The target is an SCP2 sterol-binding domain-containing protein from Actinomycetota.

Target sequence: MAESVQEFFKELPGRADQSKTAGMNNSYLFDIEGAGQWLVAVEDGTVNVSEGGGDADTTITTSEETMMAVVRGEQNPTTAYMTGKLKIKGDMGAAMKLQKLF

Starting minibinder: DEEEEEGESEADRARRIRLMEKALRDFQREAAKRGGELDEEEFERIVRKIARRHPEVPVERLEGLFAIYPMFNYNQ

Predicted starting complex, target first:
Amino acid sequence: MAESVQEFFKELPGRADQSKTAGMNNSYLFDIEGAGQWLVAVEDGTVNVSEGGGDADTTITTSEETMMAVVRGEQNPTTAYMTGKLKIKGDMGAAMKLQKLF
Amino acid sequence: DEEEEEGESEADRARRIRLMEKALRDFQREAAKRGGELDEEEFERIVRKIARRHPEVPVERLEGLFAIYPMFNYNQ
Repeated sequence: MAESVQEFFKELPGRADQSKTAGMNNSYLFDIEGAGQWLVAVEDGTVNVSEGGGDADTTITTSEETMMAVVRGEQNPTTAYMTGKLKIKGDMGAAMKLQKLF
Repeated sequence: DEEEEEGESEADRARRIRLMEKALRDFQREAAKRGGELDEEEFERIVRKIARRHPEVPVERLEGLFAIYPMFNYNQ
């Protein structure tokens, strides 16, 4: 439903299910080439998103095109990862918990 | 950069993708035995189990792959 990367990240805190994010204490840097960087912090059911980079447990790097295709269900994120269109670095236990946000 | 996605032949890339797909199917079967949701300890245990079965794929690649596959939706 989001029509841009910015809209997606703006709506993310309100979209997150607090029961699923309870107990999380993780941070993520989304480095979206062509659009910018977003820092997502999840602290015990509360999701905070800020524009701009910073230190995080896990960094997700991809292009604006790939990110929008994934969000729209047009690009399988695992295929994007296998083909190098999406990169993940850092804490993989934290990365695994990303599914609780979405 | 230290990223390993470039500099491969087409044949080597295709083989790497097939190996990763096989490993992902293995992970999906293991996750299904546990109802699909994994805590961090179960995740790491399954990653190690799959890594032994698929030694040609670096474990860090498998971890990333298994972490991302459910990220946006179970209804794909």

Every structure and outcome here comes from a computational prediction, not from an experiment.

The first design makes the substitution I68->Q in the starting binder, our initial template. The model suggests that this lowers affinity for the target. On binder helix 3, I68 nestles against target Y81, L86 and I88, whereas the glutamine version cannot be placed reliably on the target. A polar amide is probably a poor partner for that hydrophobic cluster. The template changes only when a design improves on it, so I68 stays.

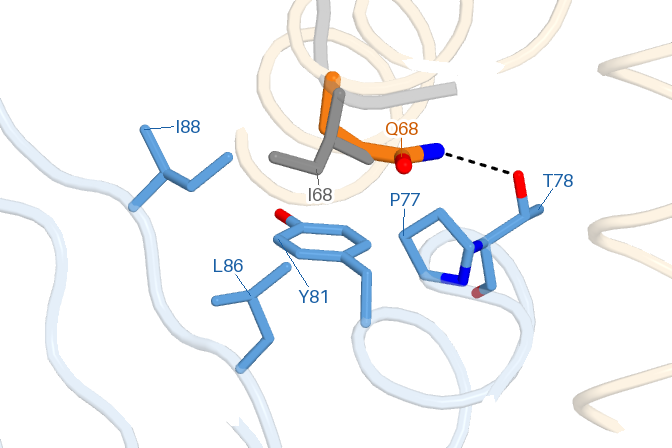
I68->Q, with the old side chain in gray, the new one in orange, and target P77, T78, Y81, L86 and I88 in blue. In every panel, a dashed line is a polar contact in that particular model; only those that persist from model to model count as bonds in the text.

After E21->Q, predicted binding is about the same, so the template keeps E21. Either side chain at this helix 1 position rests against target M82, suggesting that the charge matters little. Elsewhere, binder R16 loses a hydrogen bond to the target's M82 backbone, while binder I68 and M71 gain contacts with target P77 and Q99, respectively.

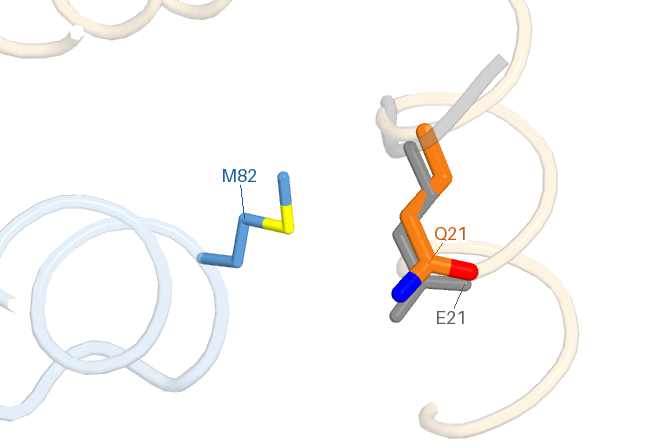
E21->Q beside target M82.

Carrying D39->Y, E60->D and E63->D, the design is expected to bind more weakly than the template. The loop substitution at 39 gives up a glancing contact with target M96. On helix 3, the shorter aspartates behave much like the glutamates: position 60 grazes target Y81, and 63 lies against target M92. These small differences do not explain the decline.

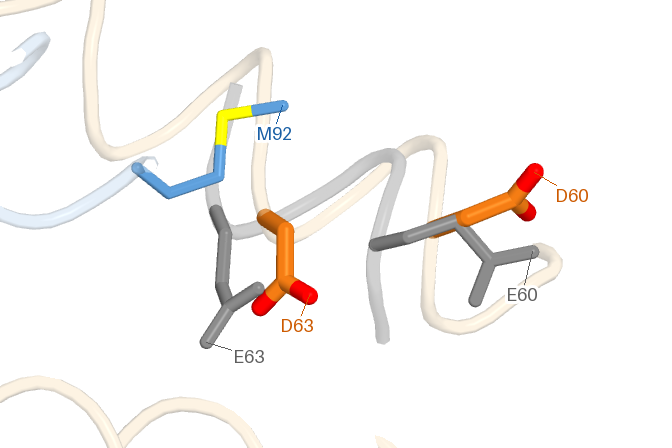
E63->D and E60->D, with target M92.

It would seem that R13->K, M71->A and Y74->H together leave predicted affinity lower. In the template, R13 on helix 1 meets target T83, M71 on helix 3 meets target F102, and Y74 has no consistent partner. The new complex is too uncertain to interpret, and no single substitution can take the blame.

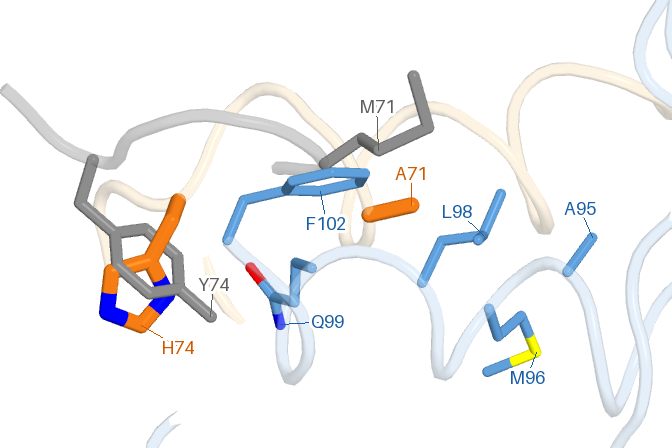
M71->A and Y74->H, with target A95, M96, L98, Q99 and F102.

With E3->F, the modelled binder holds the target about as firmly as before. In the binder's N-terminal loop, the glutamate has no lasting contact, and the phenylalanine only brushes target G84. Binder R61 gains a hydrogen bond to the target's Y81 backbone, but binder M20 and L65 lose some packing. The substitution is not kept.

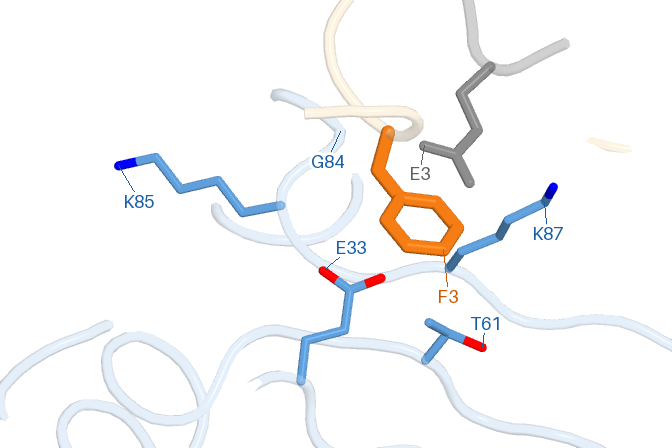
E3->F near target G84, K85 and K87, with the old binder overlaid on the new pose.

For L24->Y, the model points to lower affinity. This helix 1 leucine only skims target T78 and M82, while the tyrosine presses against both and hydrogen-bonds to T78. The contacts look richer and so do not account for the result, a reminder that an added hydrogen bond need not improve a design.

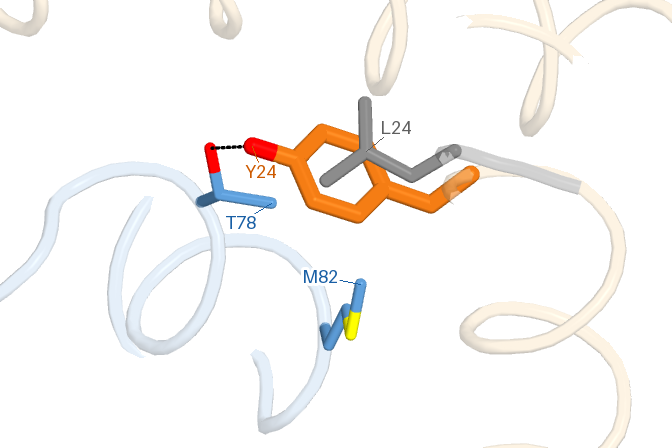
L24->Y beside target T78 and M82.

Binding after E5->Q is predicted to be essentially unchanged. Neither residue makes a regular contact with the target from the N-terminal loop, which may be why removing the charge does so little. Binder L65 slips away from target T78, and the template keeps E5.

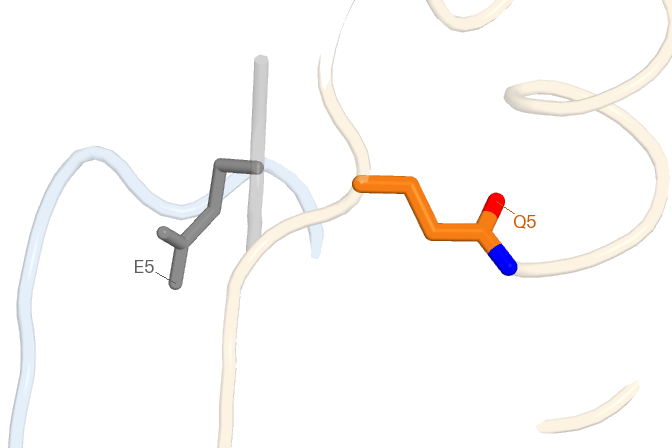
E5->Q, with the old binder overlaid on the new pose and no target residue close enough to draw.

Carrying L65->I, the design is probably a weaker binder than the template, according to the model. From helix 3, L65 fits against target T78, Y81 and M82, but with isoleucine no dependable binding arrangement emerges. The two residues are alike in size and hydrophobicity, so shape is the likely issue: isoleucine branches closer to the backbone, which may spoil the fit.

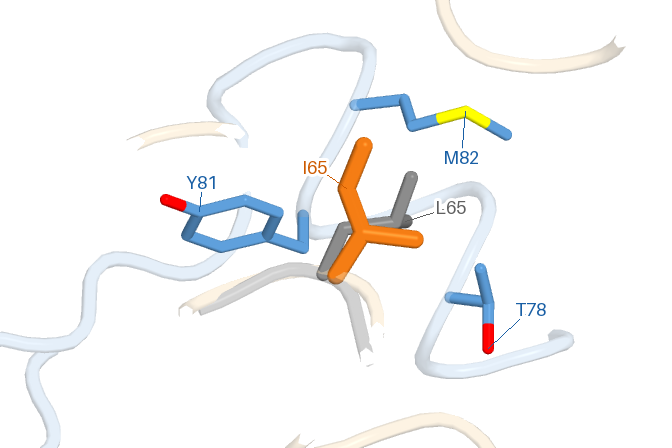
L65->I beside target T78, Y81 and M82.

It appears that I17->M, L65->Y and F72->I leave computed affinity far lower. In the template, I17 on helix 1 leans on target M82, L65 occupies the patch formed by target T78, Y81 and M82, and F72 on helix 3 covers target P77. The altered binder has no trustworthy placement. Tyrosine may be too bulky for the leucine's spot, although any of the three substitutions could contribute.

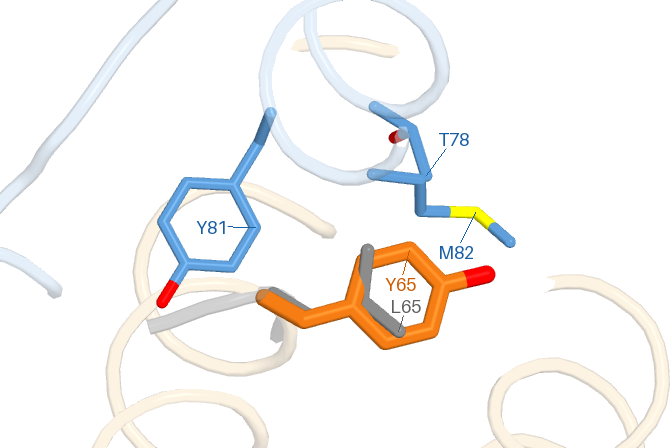
L65->Y beside target T78, Y81 and M82.

With R13->Y, R61->Y and Q76->H, the binder is predicted to hold the target less firmly. Beforehand, R13 touches target T83, R61 on helix 3 hydrogen-bonds through its backbone to target Y81, and the C-terminal Q76 has no settled contact. The new contacts cannot be read with confidence. Replacing two flexible, charged arginines with rigid rings might disturb the fit or the binder's own helices, but the effects cannot be separated.

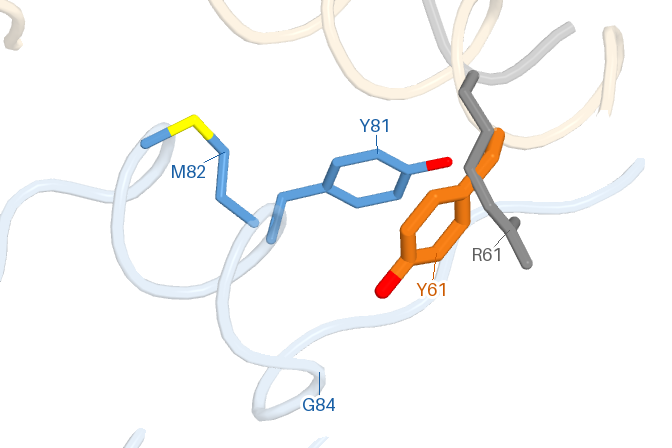
R61->Y near target Y81, M82 and G84.

The model suggests that A67->Q leaves affinity far lower than before. The alanine's methyl group, on helix 3, tucks against target A95 and M96, and the glutamine design fails to settle convincingly on the target. There is probably too little room here for a longer, polar side chain. An alanine at an interface can be valuable precisely because it is small.

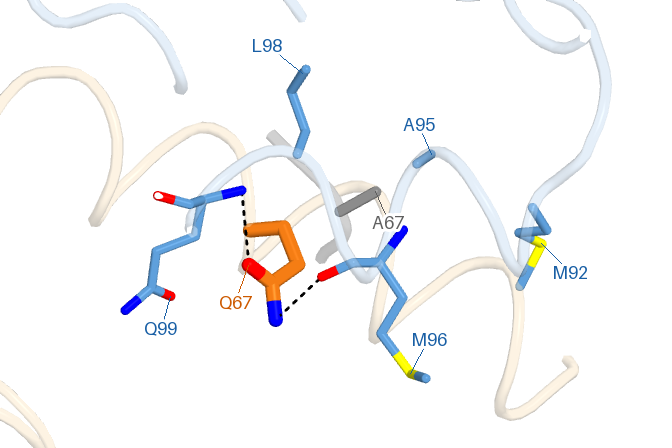
A67->Q among target M92, A95, M96, L98 and Q99.

Following E3->D, L38->D and L65->I, predicted binding is reduced. Of the two loop residues, E3 has no regular partner and L38 only grazes target M96, while L65 sits against target T78, Y81 and M82. The resulting pose is unreliable. Since L65->I was unfavorable on its own, it may be enough to explain this outcome.

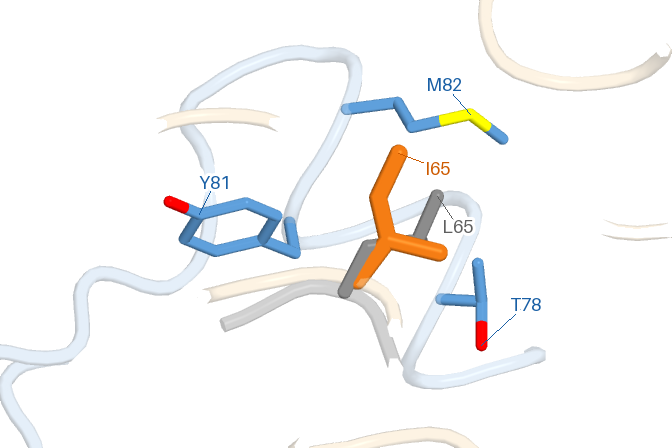
L65->I in the triple substitution, with target T78, Y81 and M82.

A design carrying F43->L is expected to be a weaker binder than the template. F43 reaches from helix 2 to target M96, and with leucine the model is unsure where the binder belongs. Aromatic rings pair well with methionine, so the smaller leucine may lose that contact or support the binder's fold less well.

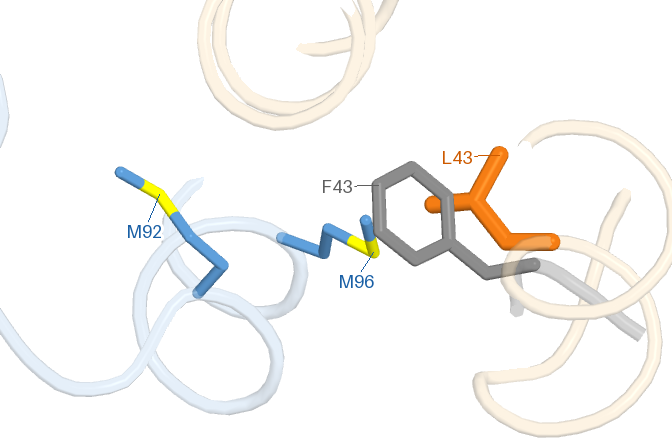
F43->L beside target M92 and M96.

Together, G64->I, I68->W and Q76->L seem to leave modelled affinity far lower. In the template, G64 on helix 3 lies just within reach of target Y81, I88 and M92, I68 sits against target Y81, L86 and I88, and Q76 is largely free. No credible pose emerges afterwards. Enlarging two residues one helical turn apart plausibly overcrowds the interface, though neither substitution is tested alone.

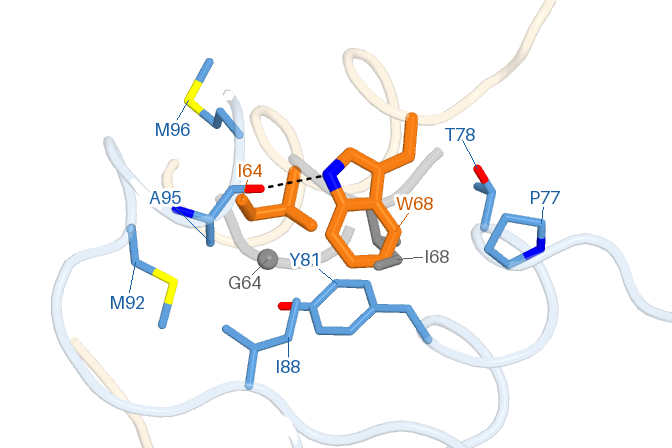
I68->W and G64->I, with target P77, T78, Y81, I88, M92, A95 and M96.

With M20->Q, M71->A and N73->K, the binder is predicted to hold the target more firmly, and this design becomes the template. On helix 1, M20 lay against target Y81 and M82; Q20 keeps the M82 contact and adds a hydrogen bond to its backbone. On helix 3, A71 only skims target L98 and F102, where the methionine rested on F102, and position 73 stays unengaged. Binder I17 and L65 lose contact with target M82 and T78, respectively. The new hydrogen bond is a tempting explanation, but nothing isolates it. M71->A also appeared in an earlier, unfavorable combination, so its own effect remains unknown.

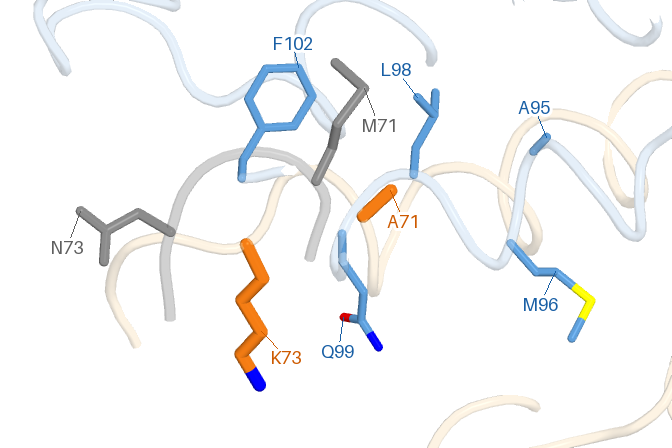
M71->A and N73->K, with target A95, M96, L98, Q99 and F102.

The model suggests that P70->M raises affinity far above that of the new template, so it is carried forward too. The helix 3 proline touched target Q99, whereas the methionine lies against target M96, and the binder shifts on the target. Binder I17 regains target M82, binder L65 and I68 both reach target T78, and Q20 loses its hydrogen bond. Methionine offers a flexible hydrophobic side chain and restores the backbone NH that proline lacks, so better packing and a more regular helix could both contribute.

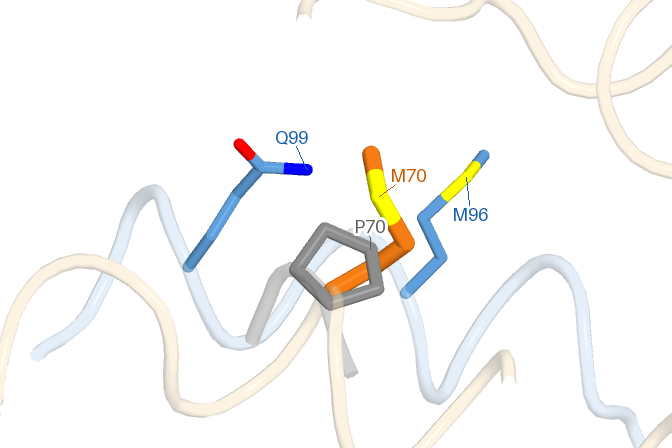
P70->M beside target M96 and Q99.

That design is the best overall. It carries M20->Q, P70->M, M71->A and N73->K, has a confidently modelled interface, and is predicted to bind far better than the starting binder.

Final sequence: DEEEEEGESEADRARRIRLQEKALRDFQREAAKRGGELDEEEFERIVRKIARRHPEVPVERLEGLFAIYMAFKYNQ

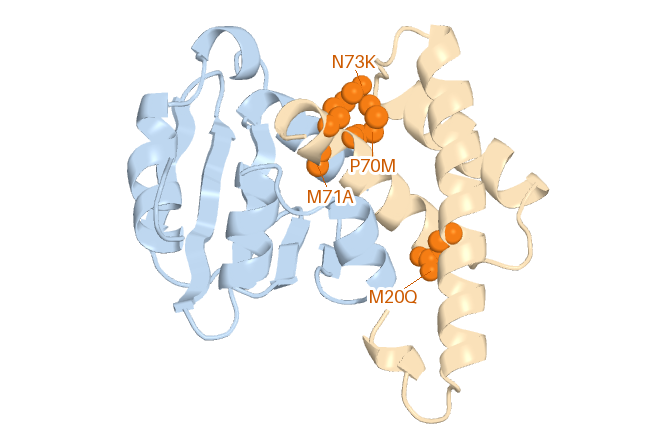
The final complex, with the target in pale blue, the binder in pale orange, and side chains that differ from the start as orange spheres.

Against this target, the predictions favor a closely fitted, mostly hydrophobic face on binder helix 3. They prefer leucine at 65, against target T78, Y81 and M82, and isoleucine at 68, against target P77, T78, Y81, L86 and I88. Position 67 does best kept small, and the same may hold for G64. The clearest gain comes from methionine in place of proline at 70, facing target M96, which the aromatic F43 on binder helix 2 also contacts.

Around that core, binder I17, Q20 and E21 gather at target M82, and binder F72 meets target V70, P77 and F102. Binder R13, R61 and A71 add hydrogen bonds to the backbones of target T83, Y81 and Q99, respectively, though their individual value is untested.

The predictions argue against glutamine at 67 or 68, isoleucine at 65, leucine at 43 and tyrosine at 24, and more tentatively against extra bulk at 64, 65 and 68. Single substitutions at 3, 5 and 21 make little difference. Overall, they reward side chains that match the shape of the target's methionine-rich surface more than side chains that are simply larger.